Biochemist: How does a small helical binder cover a greasy patch of leucines and aromatic rings while accommodating the charged groups around it? The target is a glycosyl transferase family 1 domain-containing protein from the Parcubacteria group.

Target sequence: MKILITTGLSAGDVGGPAQYGPKLKNEFERLGHVVKISQYASIENALLKIWPSALWADKIIALDTFSVGVPSVLASRLFGKKILIRVGGDFVWSAYVNRTSEPLTLPGFYQKMPTLNLKERIIFFFTKMLINNADFLAFNTEWQRNIWEKFYKIPEHKSGVVRNFIPEKREGKLSTAKNFLWAGRLIPEKNPAILEKFRIDIATGESHEKVLDRIKNCYVAVSLAFTDICPNFILEALSFNKPFIMTRETGLGELFPLGGIFVDPLNIEEIENAIEKMLDNNVYNRYVEELKSVNLRHSWGELASEFIDIWKRL

Starting minibinder: MSRRRFFLSSASSFLDSLEDDFRAFIEDFRRRKGDDDDDDDDEADDFFEDFKELLIASVERVARRLR

Predicted complex (target, then binder):
Amino acid sequence: MKILITTGLSAGDVGGPAQYGPKLKNEFERLGHVVKISQYASIENALLKIWPSALWADKIIALDTFSVGVPSVLASRLFGKKILIRVGGDFVWSAYVNRTSEPLTLPGFYQKMPTLNLKERIIFFFTKMLINNADFLAFNTEWQRNIWEKFYKIPEHKSGVVRNFIPEKREGKLSTAKNFLWAGRLIPEKNPAILEKFRIDIATGESHEKVLDRIKNCYVAVSLAFTDICPNFILEALSFNKPFIMTRETGLGELFPLGGIFVDPLNIEEIENAIEKMLDNNVYNRYVEELKSVNLRHSWGELASEFIDIWKRL
Amino acid sequence: MSRRRFFLSSASSFLDSLEDDFRAFIEDFRRRKGDDDDDDDDEADDFFEDFKELLIASVERVARRLR
């Protein structure tokens, strides 16, 4: 089958789009499919250039819900192609929080939607258009799936969960510095003020290789974003058996109930108490042992097979 | 009707429906919020006209390959 993968320059995870497309392509080819990756710098670039590739394809997978997702859905409808949308984030929530710096979680945003500006209204409109016209929505987590299904009234059969890649366990190092590490882009949705307040070590603008080395040598991995749907940084830290302090505003809690502390990202006292608990050697060692007992993995091959199985049912 | 003509007619109908939905959506948001900022409405119209023009040009490029 001829498969088109569309990907954009996402504002999200530094490692996500760069590796997701190529890894997925390699696995689809191993399964006997012919694959093309089309990467677009902007929604305008995608609108100009997607058409020959979309016409060529038997099936389309778009790796975002706006920049390439919207052009891909349009092309899919005009050419009668089946399209699968990989939902990794929330463009309208992100645009709002990053404009306003309001400490607003994803569930809070949809429970009582604030006044949107023009850009956010446009994103919201096209998100609804994409949801209504996509053949299937593949979420990273049941947590985000449940929020979107309720709000956008998505039929149950039109969505499902395909987990992100979860790396195999790797050997970590005991940190002598007892440093708390976060890696990502310093944007308002990531709650940078709280990272500064608690003197969290920040890895931003660094190569993936350098970030992995910092993770291997850190004490605790921290994600205190107002919402962090499926932080690859935390998944990588878990592969090194690093205990975590993580926002409850994440879909990873459904996979990892052990080995760390979940906190309300809006509750400074709860965050402070979690940090103090991690400095207790007995607590820390217990979390490390809990993580060593977790055998959680999800290969690129399994992920690719799951997408193929979805297309067989469409 | 030729495959090119049918395709262009279908694409035009889809785009007209999308434009109608977009304008209704923006008007509904304006009414509910009590927002009287007409500059936002003009920017929304300009954005959508630019988007539509780009999409039409791309569709016509594809149509040239159909006979």
């Amino acid at each position: 089958m001829k498969i088109l993968i569309t990907t954009g320059l996402s504002a999200g995870d530094v490692g996500g789009p760069a590796q997701y497309g190529p890894k997925l392509k390699n696995e689809f080819e191993r399964l006997g499919h012919v694959v093309k990756i089309s990467q677009y710098a902007s929604i305008e670039n995608a609108l100009l250039k997607i058409w020959p590739s979309a016409l060529w394809a038997d099936k389309i997978i778009a790796l975002d819900t706006f920049s390439v997702g919207v052009p891909s859905v349009l092309a899919s409808r005009l050419f009668g192609k089946k399209i699968l949308i990989r939902v990794g984030g929330d463009f309208v929530w992100s645009a709002y929080v990053n404009r306003t710096s309001e400490p607003l979680t994803l569930p809070g945003f949809y429970q009582k939607m604030p006044t949107l500006n023009l850009k956010e209204r446009i994103i919201f409109f096209f998100t609804k258009m994409l949801i209504n016209n996509a053949d299937f929505l593949a979420f990273n987590t049941e947590w985000q799936r449940n929020i979107w299904e309720k709000f956008y009234k998505i039929p149950e059969h039109k969505s499902g969960v395909v987990r992100n890649f979860i790396p195999e366990k790797r050997e970590g190092k005991l940190s002598t510095a007892k440093n708390f590490l976060w890696a990502g882009r310093l944007i308002p949705e990531k709650n940078p003020a709280i990272l500064e307040k608690f003197r969290i070590d920040i890895a931003t603008g660094e190569s993936h290789e350098k970030v992995l080395d910092r993770i291997k040598n850190c004490y605790v991995a921290v994600s205190l974003a107002f919402t962090d749907i499926c932080p690859n940084f935390i998944l990588e830290a878990l592969s090194f058996n690093k205990p975590f302090i993580m926002t409850r505003e994440t879909g990873l809690g459904e996979l990892f109930p052990l080995g760390g502390i979940f906190v309300d990202p809006l509750n400074i006292e709860e965050i402070e108490n979690a940090i103090e608990k991690m400095l207790d050697n007995n607590v820390y060692n217990r979390y490390v042992e809990e993580l060593k007992s977790v055998n959680l993995r999800h290969s690129w091959g399994e992920l690719a097979s799951e997408f193929i199985d979805i297309w067989k049912r469409l | 009707m030729s495959r090119r003509r049918f395709f262009l007619s279908s694409a035009s109908s889809f785009l007209d429906s999308l434009e109608d939905d977009f304008r209704a959506f923006i008007e509904d948001f304006r009414r509910r919020k009590g927002d009287d900022d007409d500059d936002d409405d003009d920017e929304a119209d300009d954005f959508f006209e630019d988007f539509k023009e780009l999409l039409i040009a791309s569709v016509e490029r594809v149509a040239r390959r159909l006979r």

Structural biologist: It lays two helices across the patch. Every structure and outcome here is a computed prediction, untested by experiment.

Biochemist: Does Phe29Tyr + Lys33Asn weaken binding?

Structural biologist: No, it greatly strengthens predicted binding and becomes the running best. Tyr29, in the first helix, still rests against target Leu116 and Arg121, loses Phe124, and gains a hydrogen bond to the Leu116 backbone. Asn33 gives up lysine's contact with target Thr115. The new hydroxyl plausibly anchors the ring, but either mutation could contribute.

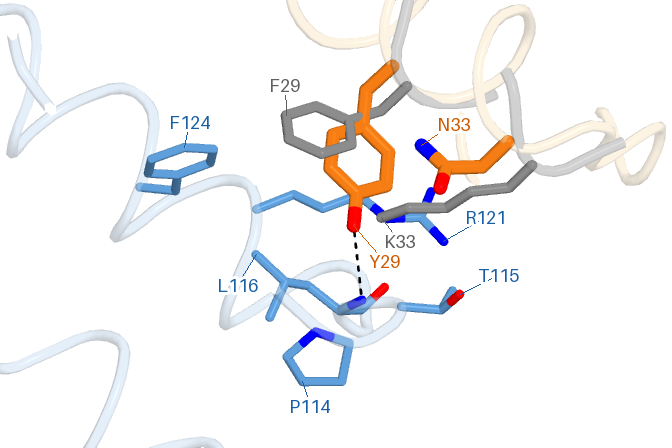
Phe29Tyr + Lys33Asn near target Thr115, Leu116 and Arg121, with old side chains gray, new ones orange and target residues blue. Here and below, any dashes link polar atoms that lie close in one sampled model; the text goes by what most predictions agree on, which may be fewer bonds.

Biochemist: Does Glu43Asn + Val62Tyr improve or worsen binding?

Structural biologist: It worsens it in the model. Both sit in the second helix. Asn43 mostly withdraws from target Leu118, while Tyr62 keeps target Trp51 and Phe79 and adds target Pro52 and Leu55. The binder's own Leu55 loses target Leu47 and Leu74, so the bulky ring may disturb neighboring packing.

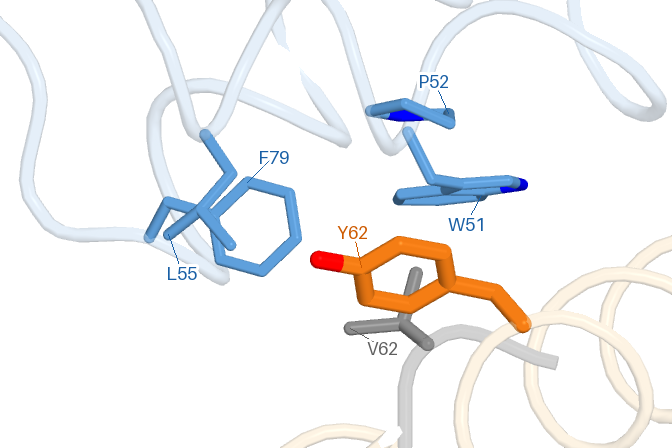
Val62Tyr beside target Trp51, Pro52, Leu55 and Phe79.

Biochemist: With Phe14Met, would binding suffer?

Structural biologist: No, it is predicted to improve, and this becomes the running best. Met14, in the first helix, keeps target Leu74 and Leu78 but releases Arg77, and binder Asp35 loses its salt bridge to target Arg121. Those losses don't explain the gain; perhaps flexible methionine fits the leucines more comfortably.

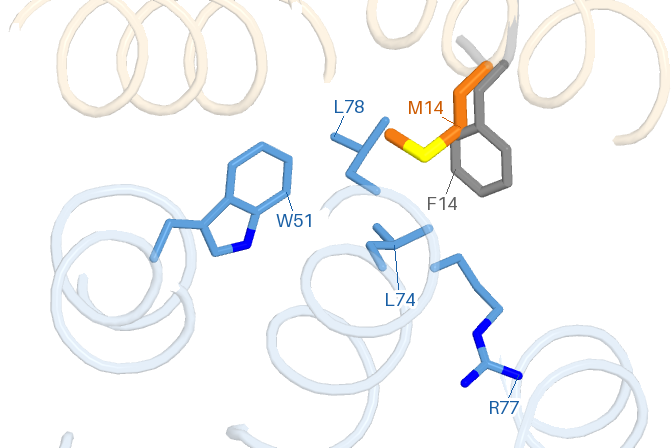
Phe14Met beside target Leu74, Arg77 and Leu78.

Biochemist: True or false: with Tyr29Phe + Asp40Asn, the design binds less well than the running best.

Structural biologist: True, as modelled. Phe29 regains target Phe124 but cannot hydrogen-bond to the Leu116 backbone. Neutral Asn40, in the second helix, loses a salt bridge to target Arg121, although binder Asp35 takes one up. Either lost polar link could be responsible.

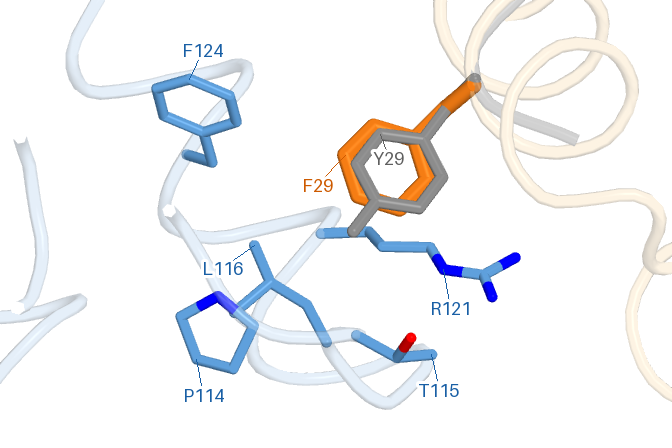
Tyr29Phe near target Leu116, Arg121 and Phe124.

Biochemist: Does Val62Ser weaken binding?

Structural biologist: Yes, predicted binding drops. Serine keeps target Trp51 but loses Phe79, and binder Ser58 stops leaning on that tryptophan. In this design, a small polar group seems to cover the rings less well.

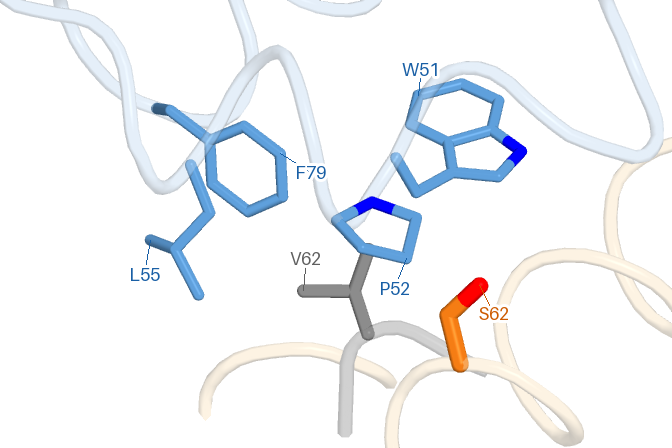
Val62Ser beside target Trp51 and Phe79.

Biochemist: Is Phe7Leu better or worse for binding?

Structural biologist: Neither; the prediction is neutral, so Phe7 stays. Both side chains reach target Leu78 and Phe79 from the first helix, suggesting that hydrophobic contact suffices without a ring.

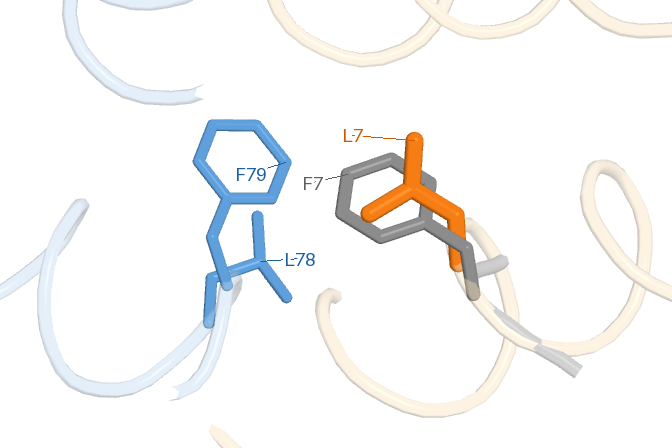
Phe7Leu beside target Leu78 and Phe79.

Biochemist: Would binding suffer with Phe25Arg + Phe51Leu?

Structural biologist: Yes, it is expected to suffer badly. In the running best, first-helix Phe25 lies against target Arg121, Phe124, Phe125 and Lys128, while second-helix Phe51 meets target Leu47 and Phe126. The mutant cannot be placed reliably, so its contacts are unknown. Arginine near two positive residues may be unfavorable, and leucine may leave a gap.

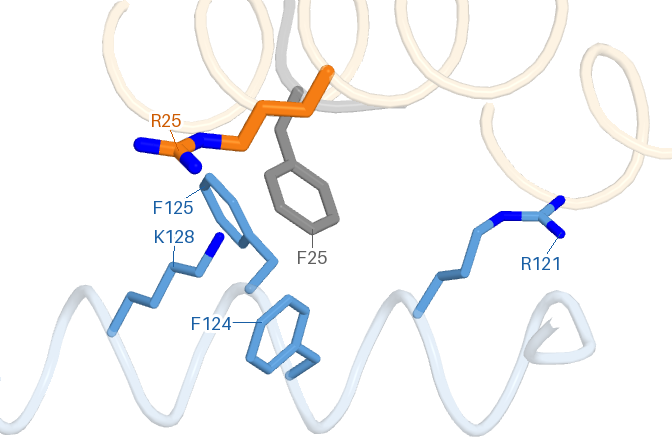
Phe25Arg with target Arg121, Phe124, Phe125 and Lys128.

Biochemist: True or false: Phe47Leu + Leu55Asn falls short of the running best.

Structural biologist: True, by a wide predicted margin. Beforehand, these second-helix residues cover hydrophobic ground: Phe47 on target Ile122 and Phe126, and Leu55 on target Leu47, Trp51 and Leu74. No trustworthy arrangement emerges afterward. Shrinking one side chain or burying an amide at the other could each be costly.

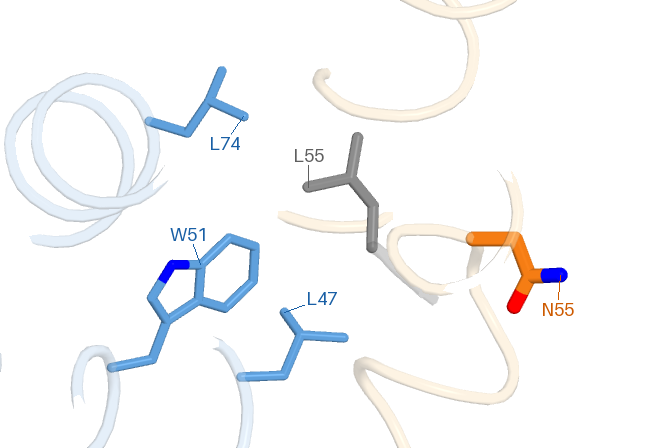
Binder Leu55Asn with target Leu47, Trp51 and Leu74.

Biochemist: Does Phe51Ile alone weaken binding?

Structural biologist: Yes, sharply in the model. Ile51 keeps target Leu47 but loses Phe126. Binder Phe47, Leu54 and Val59 also lose target Phe126, Leu47 and Trp51, respectively. The ring's reach and shape apparently support packing along the helix in a way that hydrophobicity alone cannot.

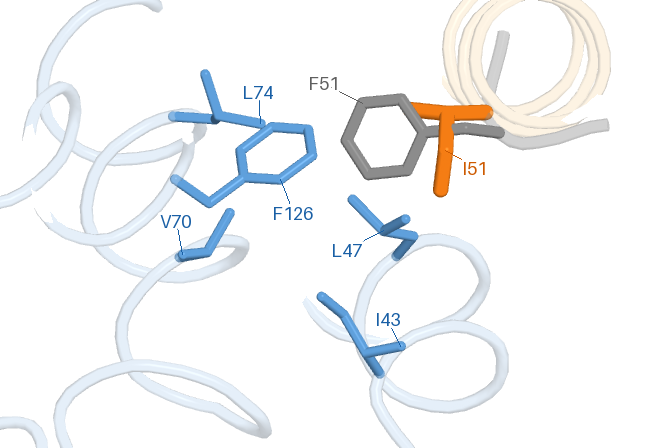
Phe51Ile near target Leu47 and Phe126.

Biochemist: Can you tell me whether Leu18Ala + Asp36Gly improves or worsens binding?

Structural biologist: It greatly worsens predicted binding. Leu18, in the first helix, spans target Leu74 and Phe125, whereas loop residue Asp36 has no lasting target partner. The mutant's placement is uncertain. Alanine is probably too short for that span, though glycine might also loosen the loop.

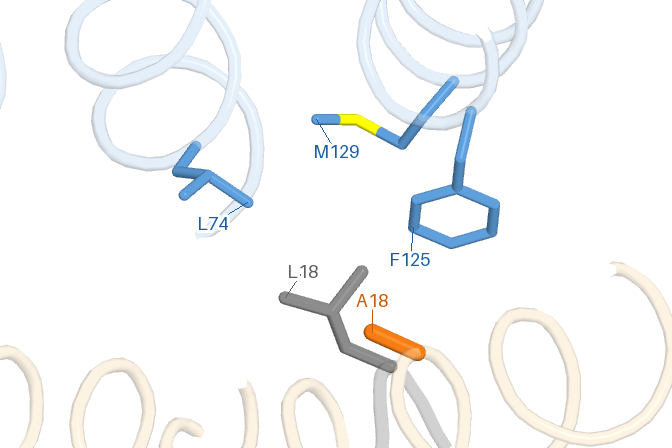
Leu18Ala with target Leu74, Phe125 and Met129.

Biochemist: If Phe25Val + Ala44Glu were made, would binding suffer?

Structural biologist: Yes, computed binding falls steeply. Valine replaces the broad ring lying against target Phe124 and Phe125, and glutamate adds charge where second-helix Ala44 only grazes target Leu118. There is no dependable structure to inspect. Both designs replacing Phe25 fare poorly, but neither isolates it.

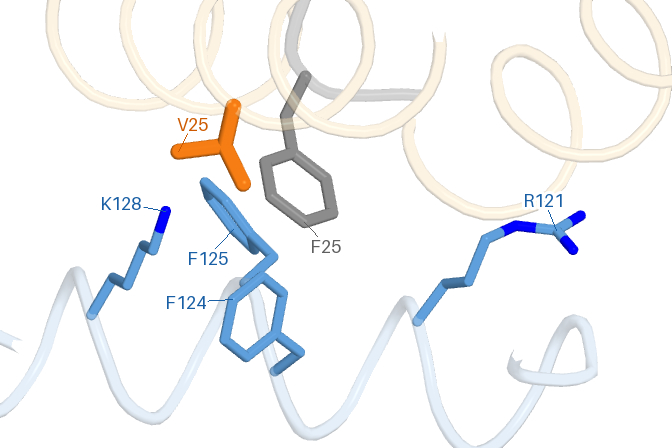
Phe25Val with target Arg121, Phe124, Phe125 and Lys128.

Biochemist: True or false: Ser10Lys + Asp35Leu binds less well than the running best.

Structural biologist: False; it is predicted to bind better and becomes the running best. Ser10, in the first helix, merely brushes target Leu78; lysine lies against it and hydrogen-bonds to the target's Arg77 backbone. In the loop, Leu35 meets target Thr115, where aspartate has no steady contact. Both may help by extending the interface at its edges.

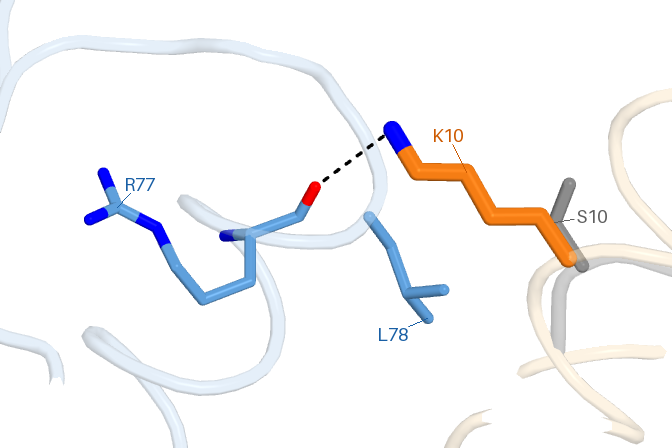
Ser10Lys beside target Arg77 and Leu78.

Biochemist: Does Val62Ser weaken binding in this background?

Structural biologist: No, modelled binding looks unaffected, and Val62 stays. Serine again keeps target Trp51 and loses Phe79, but now touches Pro52. Binder Ser58 trades target Trp51 and its hydrogen bond to the Leu47 backbone for Leu48, while binder Met14 and Val59 gain target Arg77 and Leu78, respectively. These gains may compensate this time.

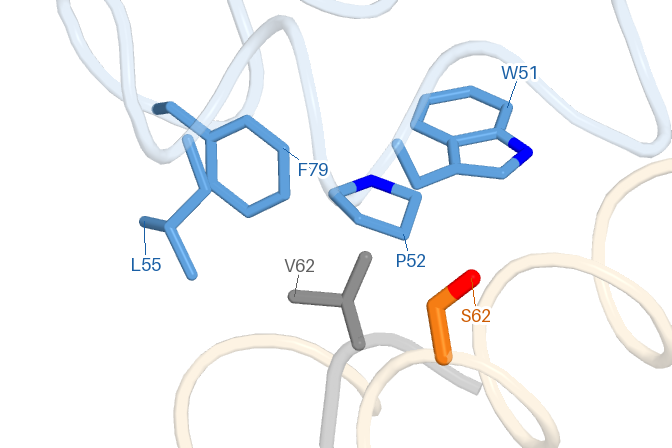
Val62Ser near target Trp51, Pro52 and Phe79.

Biochemist: Does Ile26Met + Ala57Glu help or hurt?

Structural biologist: Neither, by prediction, so it isn't kept. Glancing contacts become fuller ones: first-helix Met26 meets target Leu118, Arg121 and Ile122, and second-helix Glu57 meets target Leu48. Binder Arg61 loses target Pro52, however. Extra contact evidently need not bring a benefit.

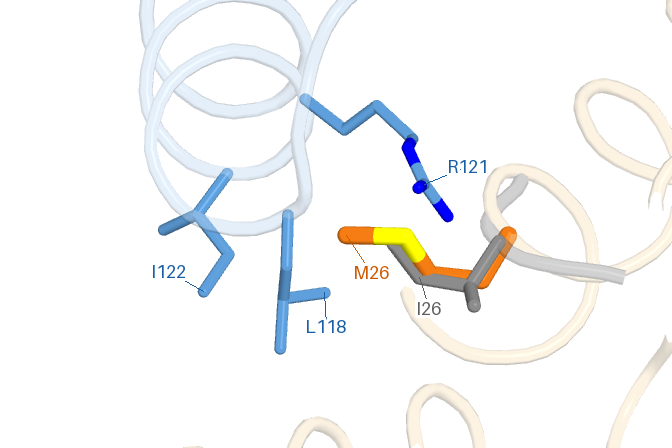
Ile26Met beside target Leu118, Arg121 and Ile122.

Biochemist: Would binding suffer with Glu43Arg + Leu55Met?

Structural biologist: No, it is expected to hold steady, and the running best stands. Arg43 touches target Leu118 as glutamate does, suggesting that the carbon chain matters more than the charge. Met55 keeps target Trp51 and exchanges Leu47 for Leu74.

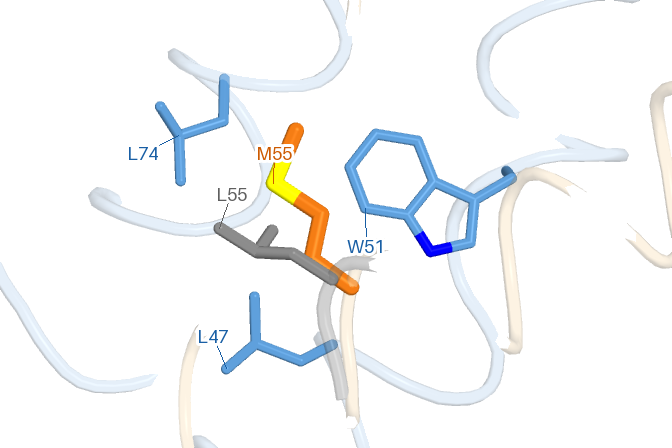
Binder Leu55Met beside target Leu47, Trp51 and Leu74.

Biochemist: True or false: Leu55Met alone binds less well than the running best.

Structural biologist: False; predicted binding is about equal, and leucine stays. Methionine keeps target Trp51 but loses Leu47. Elsewhere, the binder gains contacts with target Leu48, Arg77 and Leu78 and loses some with Pro52 and Phe79. Another hydrophobic side chain of similar size seems acceptable here.

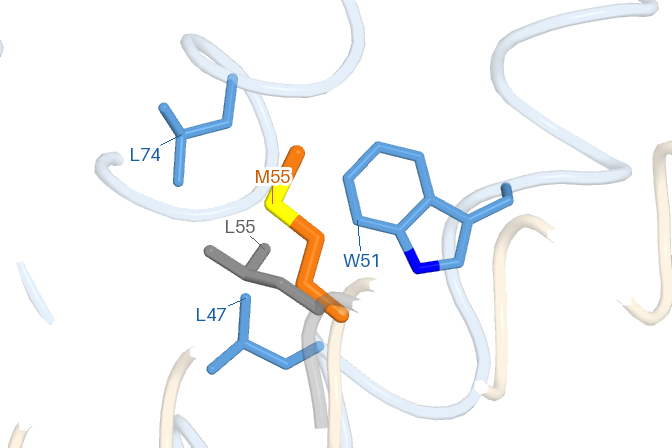
Binder Leu55Met with target Leu47, Trp51 and Leu74.

Biochemist: Which design is best overall?

Structural biologist: The one carrying Ser10Lys + Phe14Met + Phe29Tyr + Lys33Asn + Asp35Leu. It is predicted to bind far better than the start, with a confidently modelled interface.

Its sequence: MSRRRFFLSKASSMLDSLEDDFRAFIEDYRRRNGLDDDDDDDEADDFFEDFKELLIASVERVARRLR

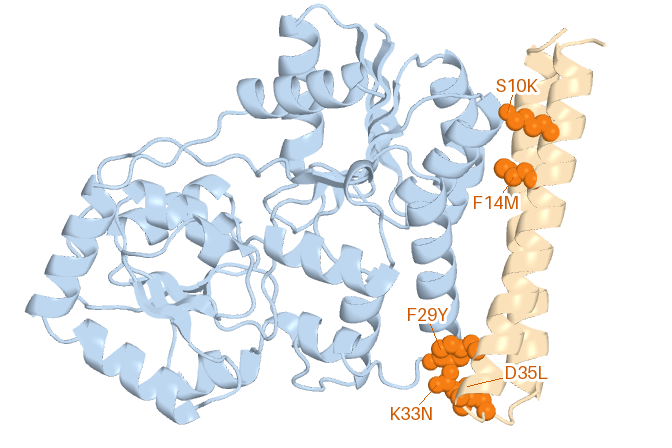
The final complex, with the target pale blue, the binder pale orange and side chains that differ from the start as orange spheres.

Biochemist: So what does this target want from a binder?

Structural biologist: The predictions favor a broad hydrophobic face: binder Leu18, Phe22 and Phe25 around target Phe125, binder Phe47 and Phe51 against target Phe126, and leucine or methionine at binder position 55 against target Trp51. The case for a ring is clearest at binder position 51; methionine does better at 14, and leucine suffices at 7.

At the rim, they favor binder Tyr29 and Lys10 reaching the target backbone, Asp40 pairing with target Arg121, and Leu35 covering target Thr115, though all that evidence comes from paired mutations. They argue against shrinking the central side chains or making them polar. Valine is the safer choice at binder position 62, where serine's effect depends on the surrounding design.